# Shaping a nanobody against an AMP-binding enzyme

The nanobody covers a surface of strand, loop and helix on an AMP-binding enzyme from Mycobacterium marinum, where tyrosines and prolines lie beside charged side chains. All structures and outcomes here come from predicting and scoring the interface computationally, without experimental confirmation.

The target, possibly a single domain of the enzyme: QYLGRADEQVKIRGYRIECGEVTAALTALDGVEQAIVIARDDTPGQPRLVAYYTTTSGTRLDTTDIRTSLSQVLPPYMVPAAFIEIDQLPL

The starting nanobody: QVQLQESGGGLVQAGGSLRLSCAASGSISSINLWTWYRQAPGKQREWVATMYSDGDIDYASSVEGRFTLSRDNAKNTVYLQMNSLKPEDTAVYYCNLADEEDYYWGQGTQVTVSS

Backbone model:
Amino acid sequence: QYLGRADEQVKIRGYRIECGEVTAALTALDGVEQAIVIARDDTPGQPRLVAYYTTTSGTRLDTTDIRTSLSQVLPPYMVPAAFIEIDQLPL
Amino acid sequence: QVQLQESGGGLVQAGGSLRLSCAASGSISSINLWTWYRQAPGKQREWVATMYSDGDIDYASSVEGRFTLSRDNAKNTVYLQMNSLKPEDTAVYYCNLADEEDYYWGQGTQVTVSS
């Protein structure tokens, strides 16, 4: 199952974002095992970042806590709009 | 190729002020944004403030009301005016420029606020 390119550059508000930079910040959080951040264009003309992540065994993370932690290390425009926990990243 | 140079750091007493500068050499794209980050020893890097091409500015809650970001387009330079400094503002401050081509990082400038 293909979710998109982790290394994709996208524009939000006209500013270039390296999705890999957001992914790196997310994987640096305690309890996050793996992550991929991609741009989704579910509403035409309004791309948004979506984070998919797995947690270390026995860990559950509140999406609000993830967003709060990322907001300390990333400017607001780089913080994903959605966080979706999955069992494993697809290839 | 763009290079960034921060300056203006130093030692200051709590309650004091400093003005940091970040100057870009080379050509930058008209669509760009400038960000300040800071990192204290042993801590994760923290976002401080971002200025967008349209003039909007976002500040971290920890500095809002005390820090002011501004720029001089003729000099390709941004300034971070830091007022009412606290010991917890002690860190190396880094400037980042993101334009349509790439990210660029400065070397950092040390700010130390004594109690």
């Amino acid at each position: 199952q293909y979710l998109g390119r982790a290394d994709e550059q996208v524009k939000i508000r006209g500013y270039r974002i390296e999705c890999g930079e957001v992914t790196a910040a997310l994987t640096a959080l305690d309890g996050v095992e793996q992550a991929i951040v991609i741009a989704r264009d579910d509403t035409p003309g309004q791309p948004r970042l979506v984070a998919y992540y797995t947690t270390t065994s026995g860990t559950r993370l509140d999406t609000t806590d993830i967003r709060t932690s990322l907001s300390q290390v990333l400017p607001p425009y780089m913080v994903p709009a959605a966080f979706i926990e999955i069992d494993q990243l697809p290839l | 190729q763009v290079q960034l140079q921060e300056s203006g750091g130093g030692l200051v007493q709590a309650g004091g002020s400093l003005r940091l500068s970040c100057a870009a050499s080379g050509s930058i794209s008209s669509i760009n944004l400038w960000t300040w980050y800071r990192q204290a020893p042993g801590k994760q890097r923290e976002w401080v403030a971002t200025m967008y091409s349209d003039g909007d500015i976002d500040y971290a809650s920890s500095v809002e009301g005390r820090f002011t970001l501004s720029r001089d387009n003729a000099k390709n330079t941004v300034y971070l005016q830091m007022n009412s400094l606290k010991p917890e503002d002690t860190a190396v401050y880094y400037c980042n420029l993101a334009d349509e081509e790439d990210y660029y990082w400065g070397q950092g400038t040390q700010v130390t606020v004594s109690s």

Numbering is sequential along each chain and follows no antibody scheme. Initially, binder framework residues Y37, Q44 and W47 cover the target's Q72 to P76 stretch. The binding loops CDR1 and CDR2 meet target Y15 and Y77, while CDR3 reaches target K11, R16 and E18. Each round edits the baseline, the best binder so far.

## Round 1: D to W at position 54, Y to N at position 103

Binder D54 in CDR2 grazes target Y15, while Y103 in CDR3 rests against target E18 and hydrogen-bonds to its backbone. The variant scores below the baseline. No reliable pose emerges, so neither edit can be singled out.

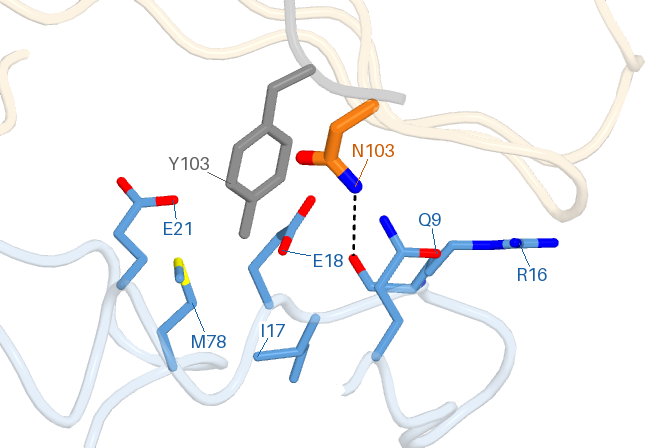
Y to N at position 103, with the old side chain gray, the new one orange and target residues including R16 and E18 blue. Each close-up shows one of several predicted models, with close polar atoms joined by dashes; only those that persist from model to model count as bonds in the text.

## Round 2: T to S at position 50, Y to V at position 52

In CDR2, T50 brushes target P75, and Y52 lies against target Y15 and Y77. Predicted affinity falls. The pose is uncertain, though two smaller side chains may cover these rings less well.

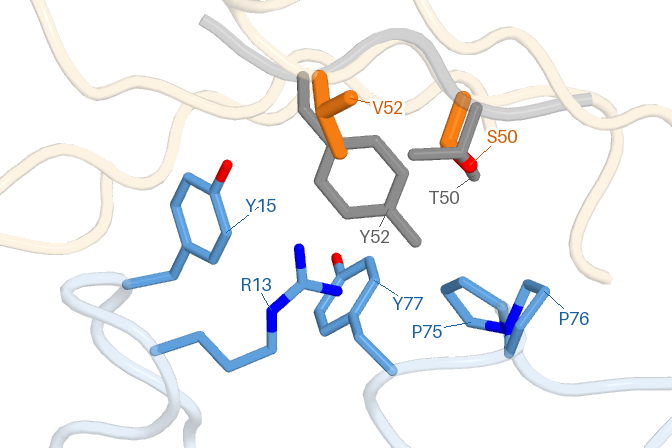
The new S50 and V52 near target Y15, P75 and Y77.

## Round 3: L to W at position 33, T to D at position 50

L33 in CDR1 contacts target Y15 and Y77, and binder T50 skims target P75. This pair is inferior by the score and lacks a dependable pose. Crowding at the tyrosines or charge beside the proline could be responsible.

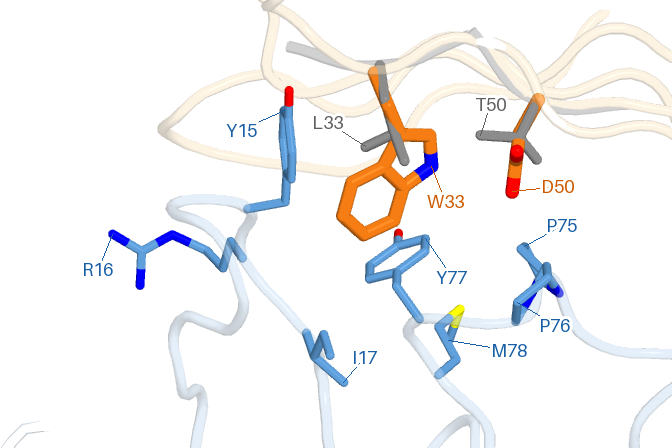
The new W33 and D50, overlaid on the earlier pose, near target Y15, P75 and Y77.

## Round 4: Y to D at position 52

Binder Y52 sits against target Y15 and Y77. With aspartate there, the score is essentially unchanged, and the baseline stays. D52 only grazes target R13 and Y15, but binder R45 gains a salt bridge to target E21, which may offset the lost packing.

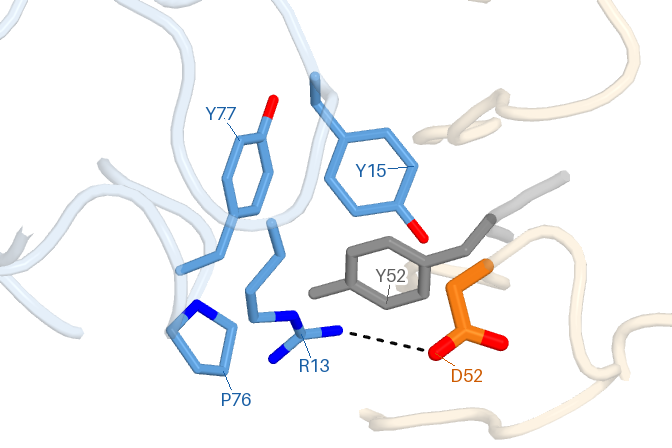
Y to D at position 52 near target R13, Y15 and Y77.

## Round 5: N to W at position 32

N32 in CDR1 makes marginal contact with target Y15. The tryptophan variant scores below the baseline. It cannot be placed reliably, perhaps because the large ring disturbs the loop.

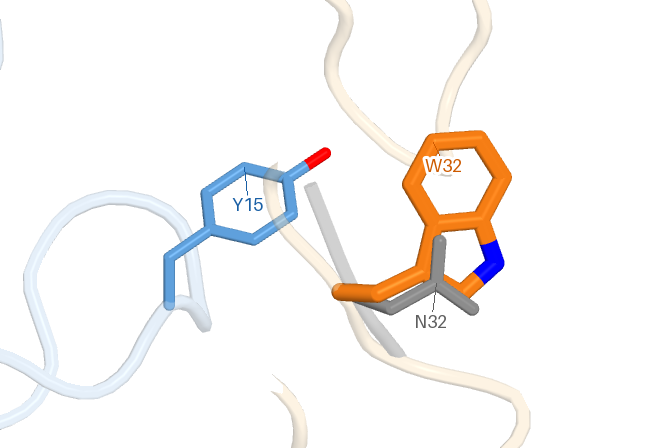
N to W at position 32, overlaid on the earlier pose, near target Y15.

## Round 6: I to V at position 31, A to K at position 98

I31 in CDR1 leans on target Y15, while A98 in CDR3 has no consistent partner. Predicted affinity rises, and both edits enter the baseline. V31 keeps its contact, and K98 hydrogen-bonds to the backbone of target R16, although binder Y103 loses its packing against target E18. The new bond may help, but neither edit is tested alone.

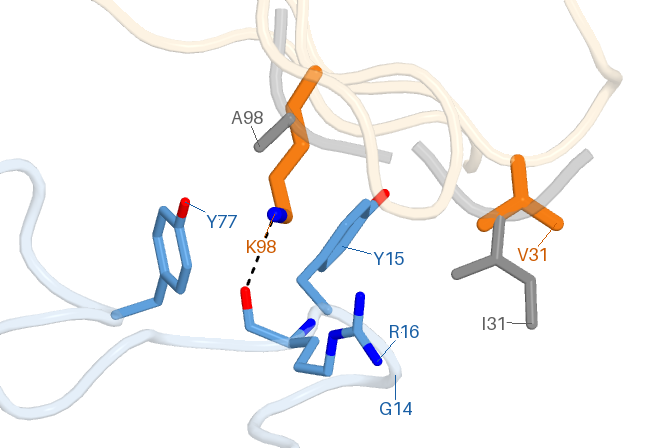
The new V31 and K98 near target Y15 and R16.

## Round 7: N to L at position 32, Y to K at position 52

Binder N32 now makes a backbone hydrogen bond with target Y15, and binder Y52 contacts target R13, Y15 and Y77. The variant scores far below the baseline. Its pose is unresolved, though target R13 might repel the lysine.

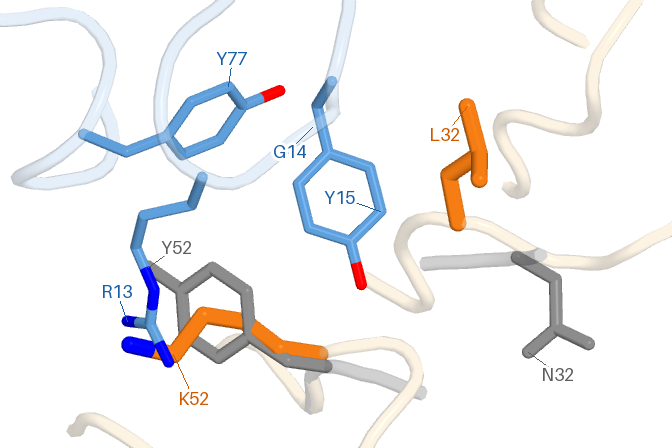
The new L32 and K52, overlaid on the earlier pose, near target R13, Y15 and Y77.

## Round 8: L to Y at position 33, Y to M at position 52

Binder L33 and Y52 share target Y15 and Y77, with Y52 also reaching target R13. Predicted affinity falls sharply. No trustworthy pose results, which suggests that this patch needs a matching shape as well as hydrophobic surface.

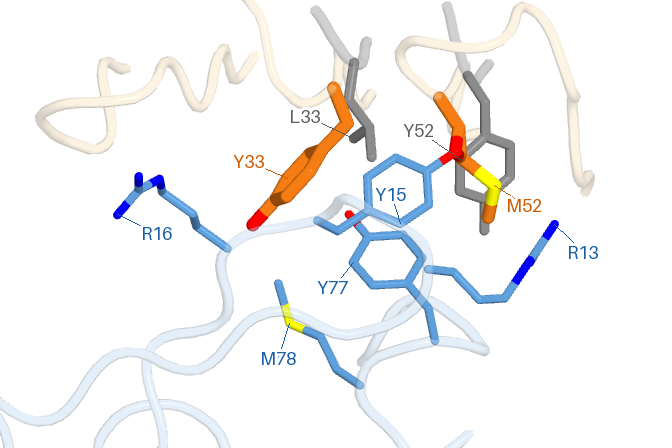
The new Y33 and M52 near target R13, Y15 and Y77.

## Round 9: D to E at position 58

D58 in CDR2 rests on target P76. The variant scores level with the baseline and is not kept. E58 preserves the contact, so the extra methylene seems to add little.

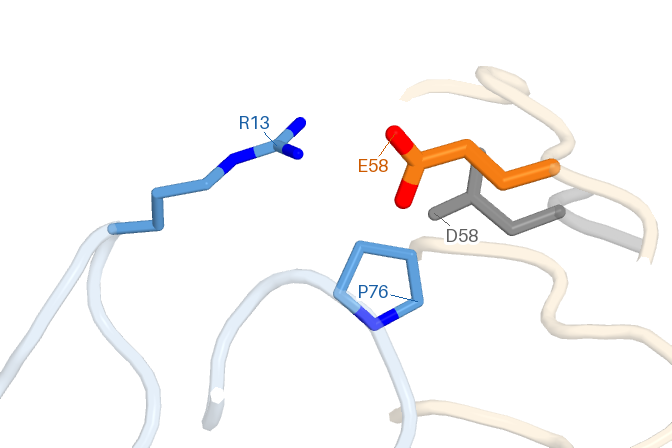
D to E at position 58 near target R13 and P76.

## Round 10: T to N at position 50, Y to K at position 52

Binder T50 lightly touches target P75, while binder Y52 covers target R13, Y15 and Y77. The result is far inferior by the score, with no reliable pose. Lysine near target R13 is again a suspect, though again accompanied by another edit.

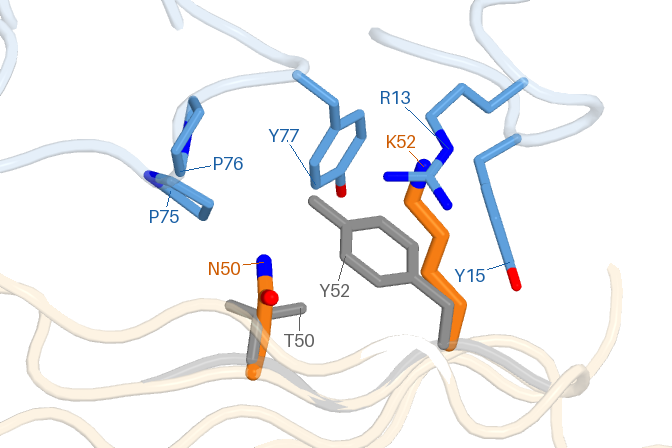
The new N50 and K52, overlaid on the earlier pose, near target R13, P75 and Y77.

## Round 11: D to T at position 54, D to E at position 58

In this baseline, D54 forms a salt bridge with target R13, and D58 meets target P76. Predicted affinity holds steady, and neither edit is kept. T54 merely brushes target Y15, E58 retains its contact, and binder D56 also loses its bridge to target R13. These bridges apparently contribute little.

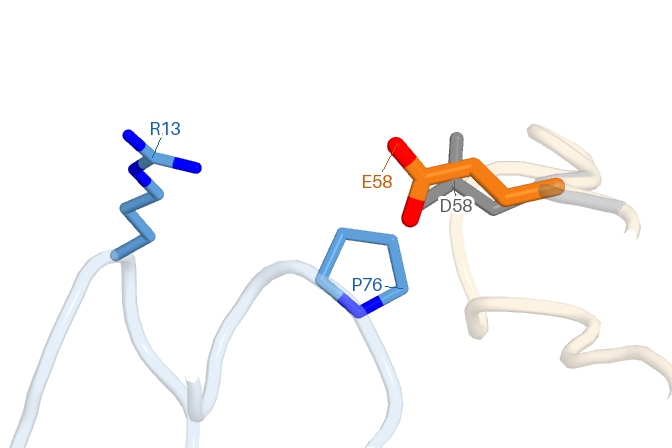
D to E at position 58 beside target R13 and P76.

## Round 12: L to V at position 33, Y to R at position 52

Both outgoing residues contact target Y15 and Y77, and binder Y52 also meets target R13. The pair scores far below the baseline. Without a dependable pose, repulsion between the new arginine and target R13 is only a possibility.

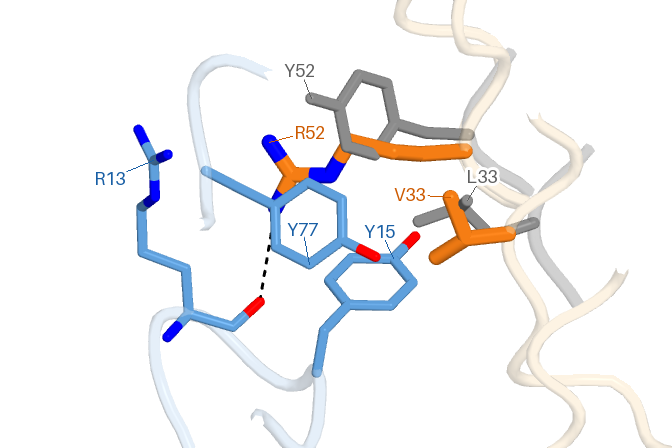
The new V33 and R52 near target R13, Y15 and Y77.

## Round 13: L to V at position 33, K to G at position 98

Binder L33 lies against target Y15 and Y77, and binder K98 bonds to the backbone of target R16. The variant is superior by the score and becomes the baseline. V33 keeps both tyrosine contacts, while G98 has no steady partner.

Elsewhere in the binder, R45 bridges to target E21, T50 settles against target P75, and D54 gains a hydrogen bond to target Y15 as S53 loses one. Smaller side chains may let the interface reseat, though the credit cannot be divided.

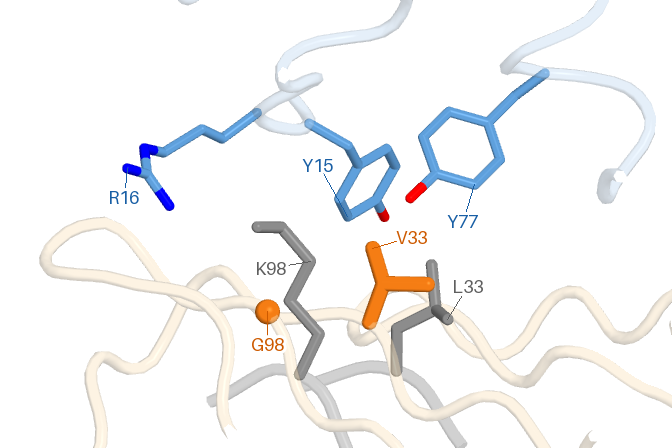
The new V33 and G98 near target Y15, R16 and Y77.

## Round 14: V to Y at position 33, E to F at position 100

Binder V33 touches target Y15 and Y77, and E100 in CDR3 forms a salt bridge with target K11. Predicted affinity falls steeply. The variant has no settled pose, and added bulk, the lost charge pair or both could explain the drop.

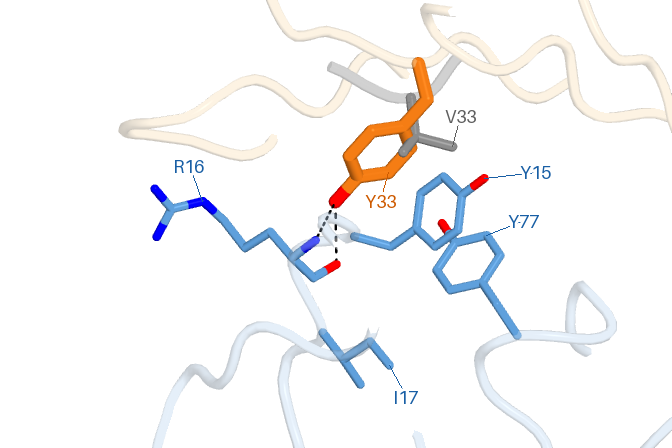
V to Y at position 33 near target Y15 and Y77.

## Round 15: Y to D at position 52

Binder Y52 currently rests against target Y15 and Y77. The edit scores far below the baseline, despite being neutral in round 4. D52 touches and hydrogen-bonds to target Y15 but loses target Y77. Binder V31 shifts from target Y15 to G14, and binder D54 loses its hydrogen bond. Possibly the ring matters more beside the smaller V33.

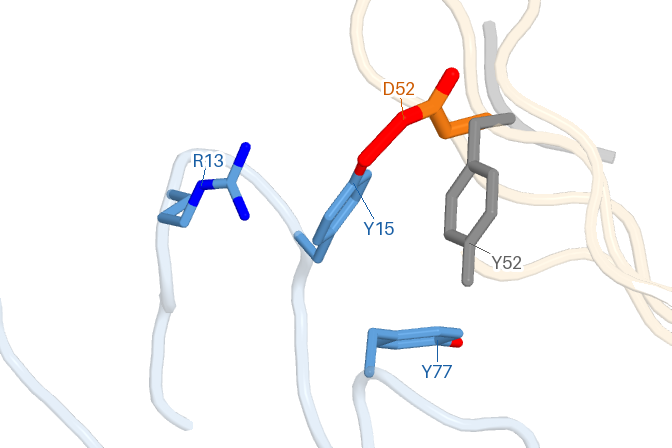
Y to D at position 52 beside target R13, Y15 and Y77.

## Round 16: Y to D at position 103

Binder Y103 now hydrogen-bonds to the backbones of target R16 and E18 and lies against the latter. Predicted affinity rises, and the edit joins the baseline. D103 forms a salt bridge with target R16. This probably outweighs both its proximity to the like charges of target E18 and E21 and the loss of binder D54's bond to target Y15.

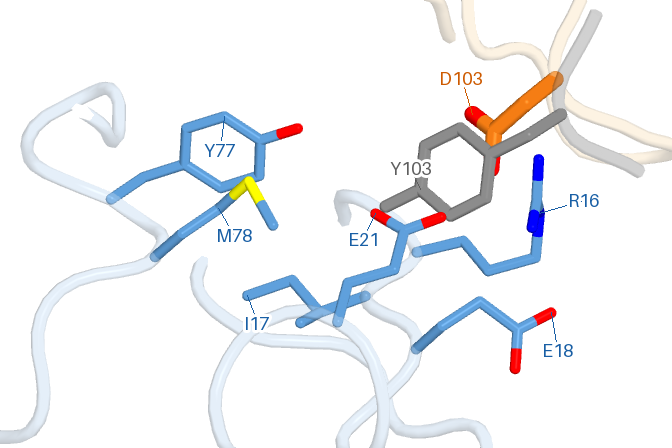
Y to D at position 103 near target R16, E18 and E21.

## Round 17: S to R at position 53

S53 in CDR2 skims target Y15. Arginine is inferior by the score. R53 gains a backbone hydrogen bond with that tyrosine, so the contacts do not explain the decline.

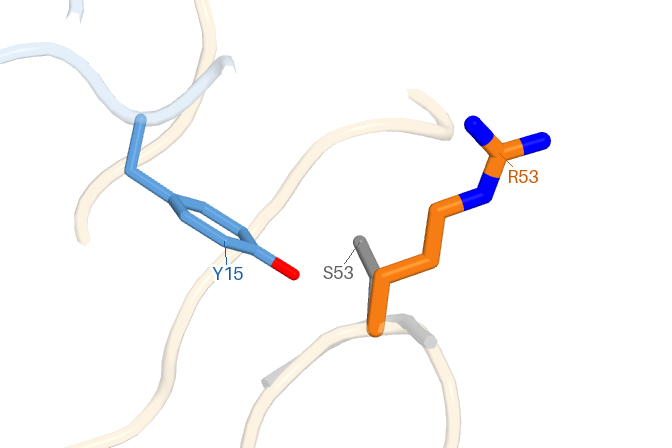
S to R at position 53 near target Y15.

## Round 18: D to Q at position 54, D to E at position 58

Binder D54 grazes target R13 and Y15, and binder D58 sits on target P76. The score is about the same, and the baseline stands. Q54 adds packing and a backbone hydrogen bond with target Y15, while E58 keeps its contact, apparently without net benefit.

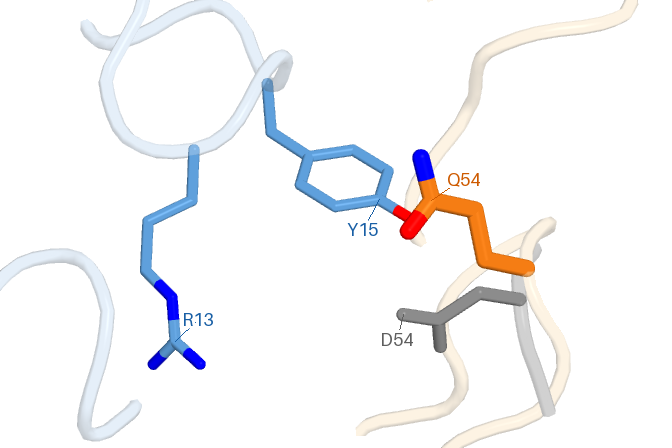
D to Q at position 54 near target R13 and Y15.

## The resulting design and the target's preferences

The best design comes from round 16 and scores far above the start, with a confidently predicted interface. It carries I to V at position 31, L to V at position 33, A to G at position 98 and Y to D at position 103.

Its sequence: QVQLQESGGGLVQAGGSLRLSCAASGSISSVNVWTWYRQAPGKQREWVATMYSDGDIDYASSVEGRFTLSRDNAKNTVYLQMNSLKPEDTAVYYCNLGDEEDDYWGQGTQVTVSS

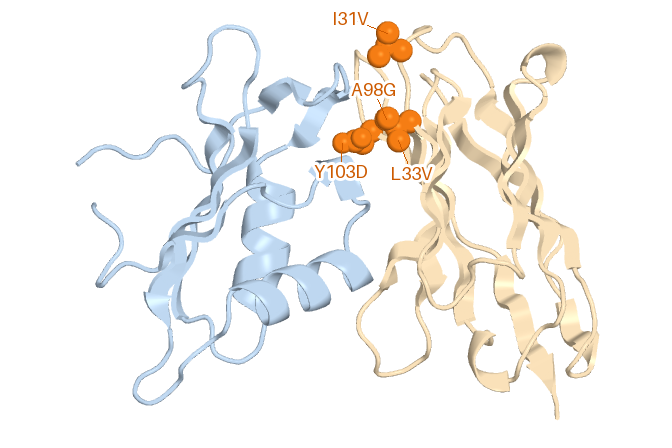
The final complex, with the target pale blue, the binder pale orange and side chains that differ from the start as orange spheres.

The predictions favor compact hydrophobic side chains at binder positions 31 and 33, with tyrosine at 52, around target Y15 and Y77. Binder Y37, Q44 and W47, never edited, cover the target's Q72 to P76 stretch together with T50 and D58. In CDR3, the favored design pairs acidic residues with basic ones, E100 with target K11 and D103 with target R16, while binder D99 and D102 add backbone hydrogen bonds to that arginine. Binder position 98 needs no side chain, 54 tolerates threonine or glutamine, and 58 accepts either acid.

The predictions disfavor large aromatics at binder positions 32 and 33, positive charge at 52 or 53, and replacement of T50 or E100, although much of that evidence comes from paired edits. They also favor keeping Y52, whose ring appears dispensable in the starting design but becomes costly to lose once the interface has changed.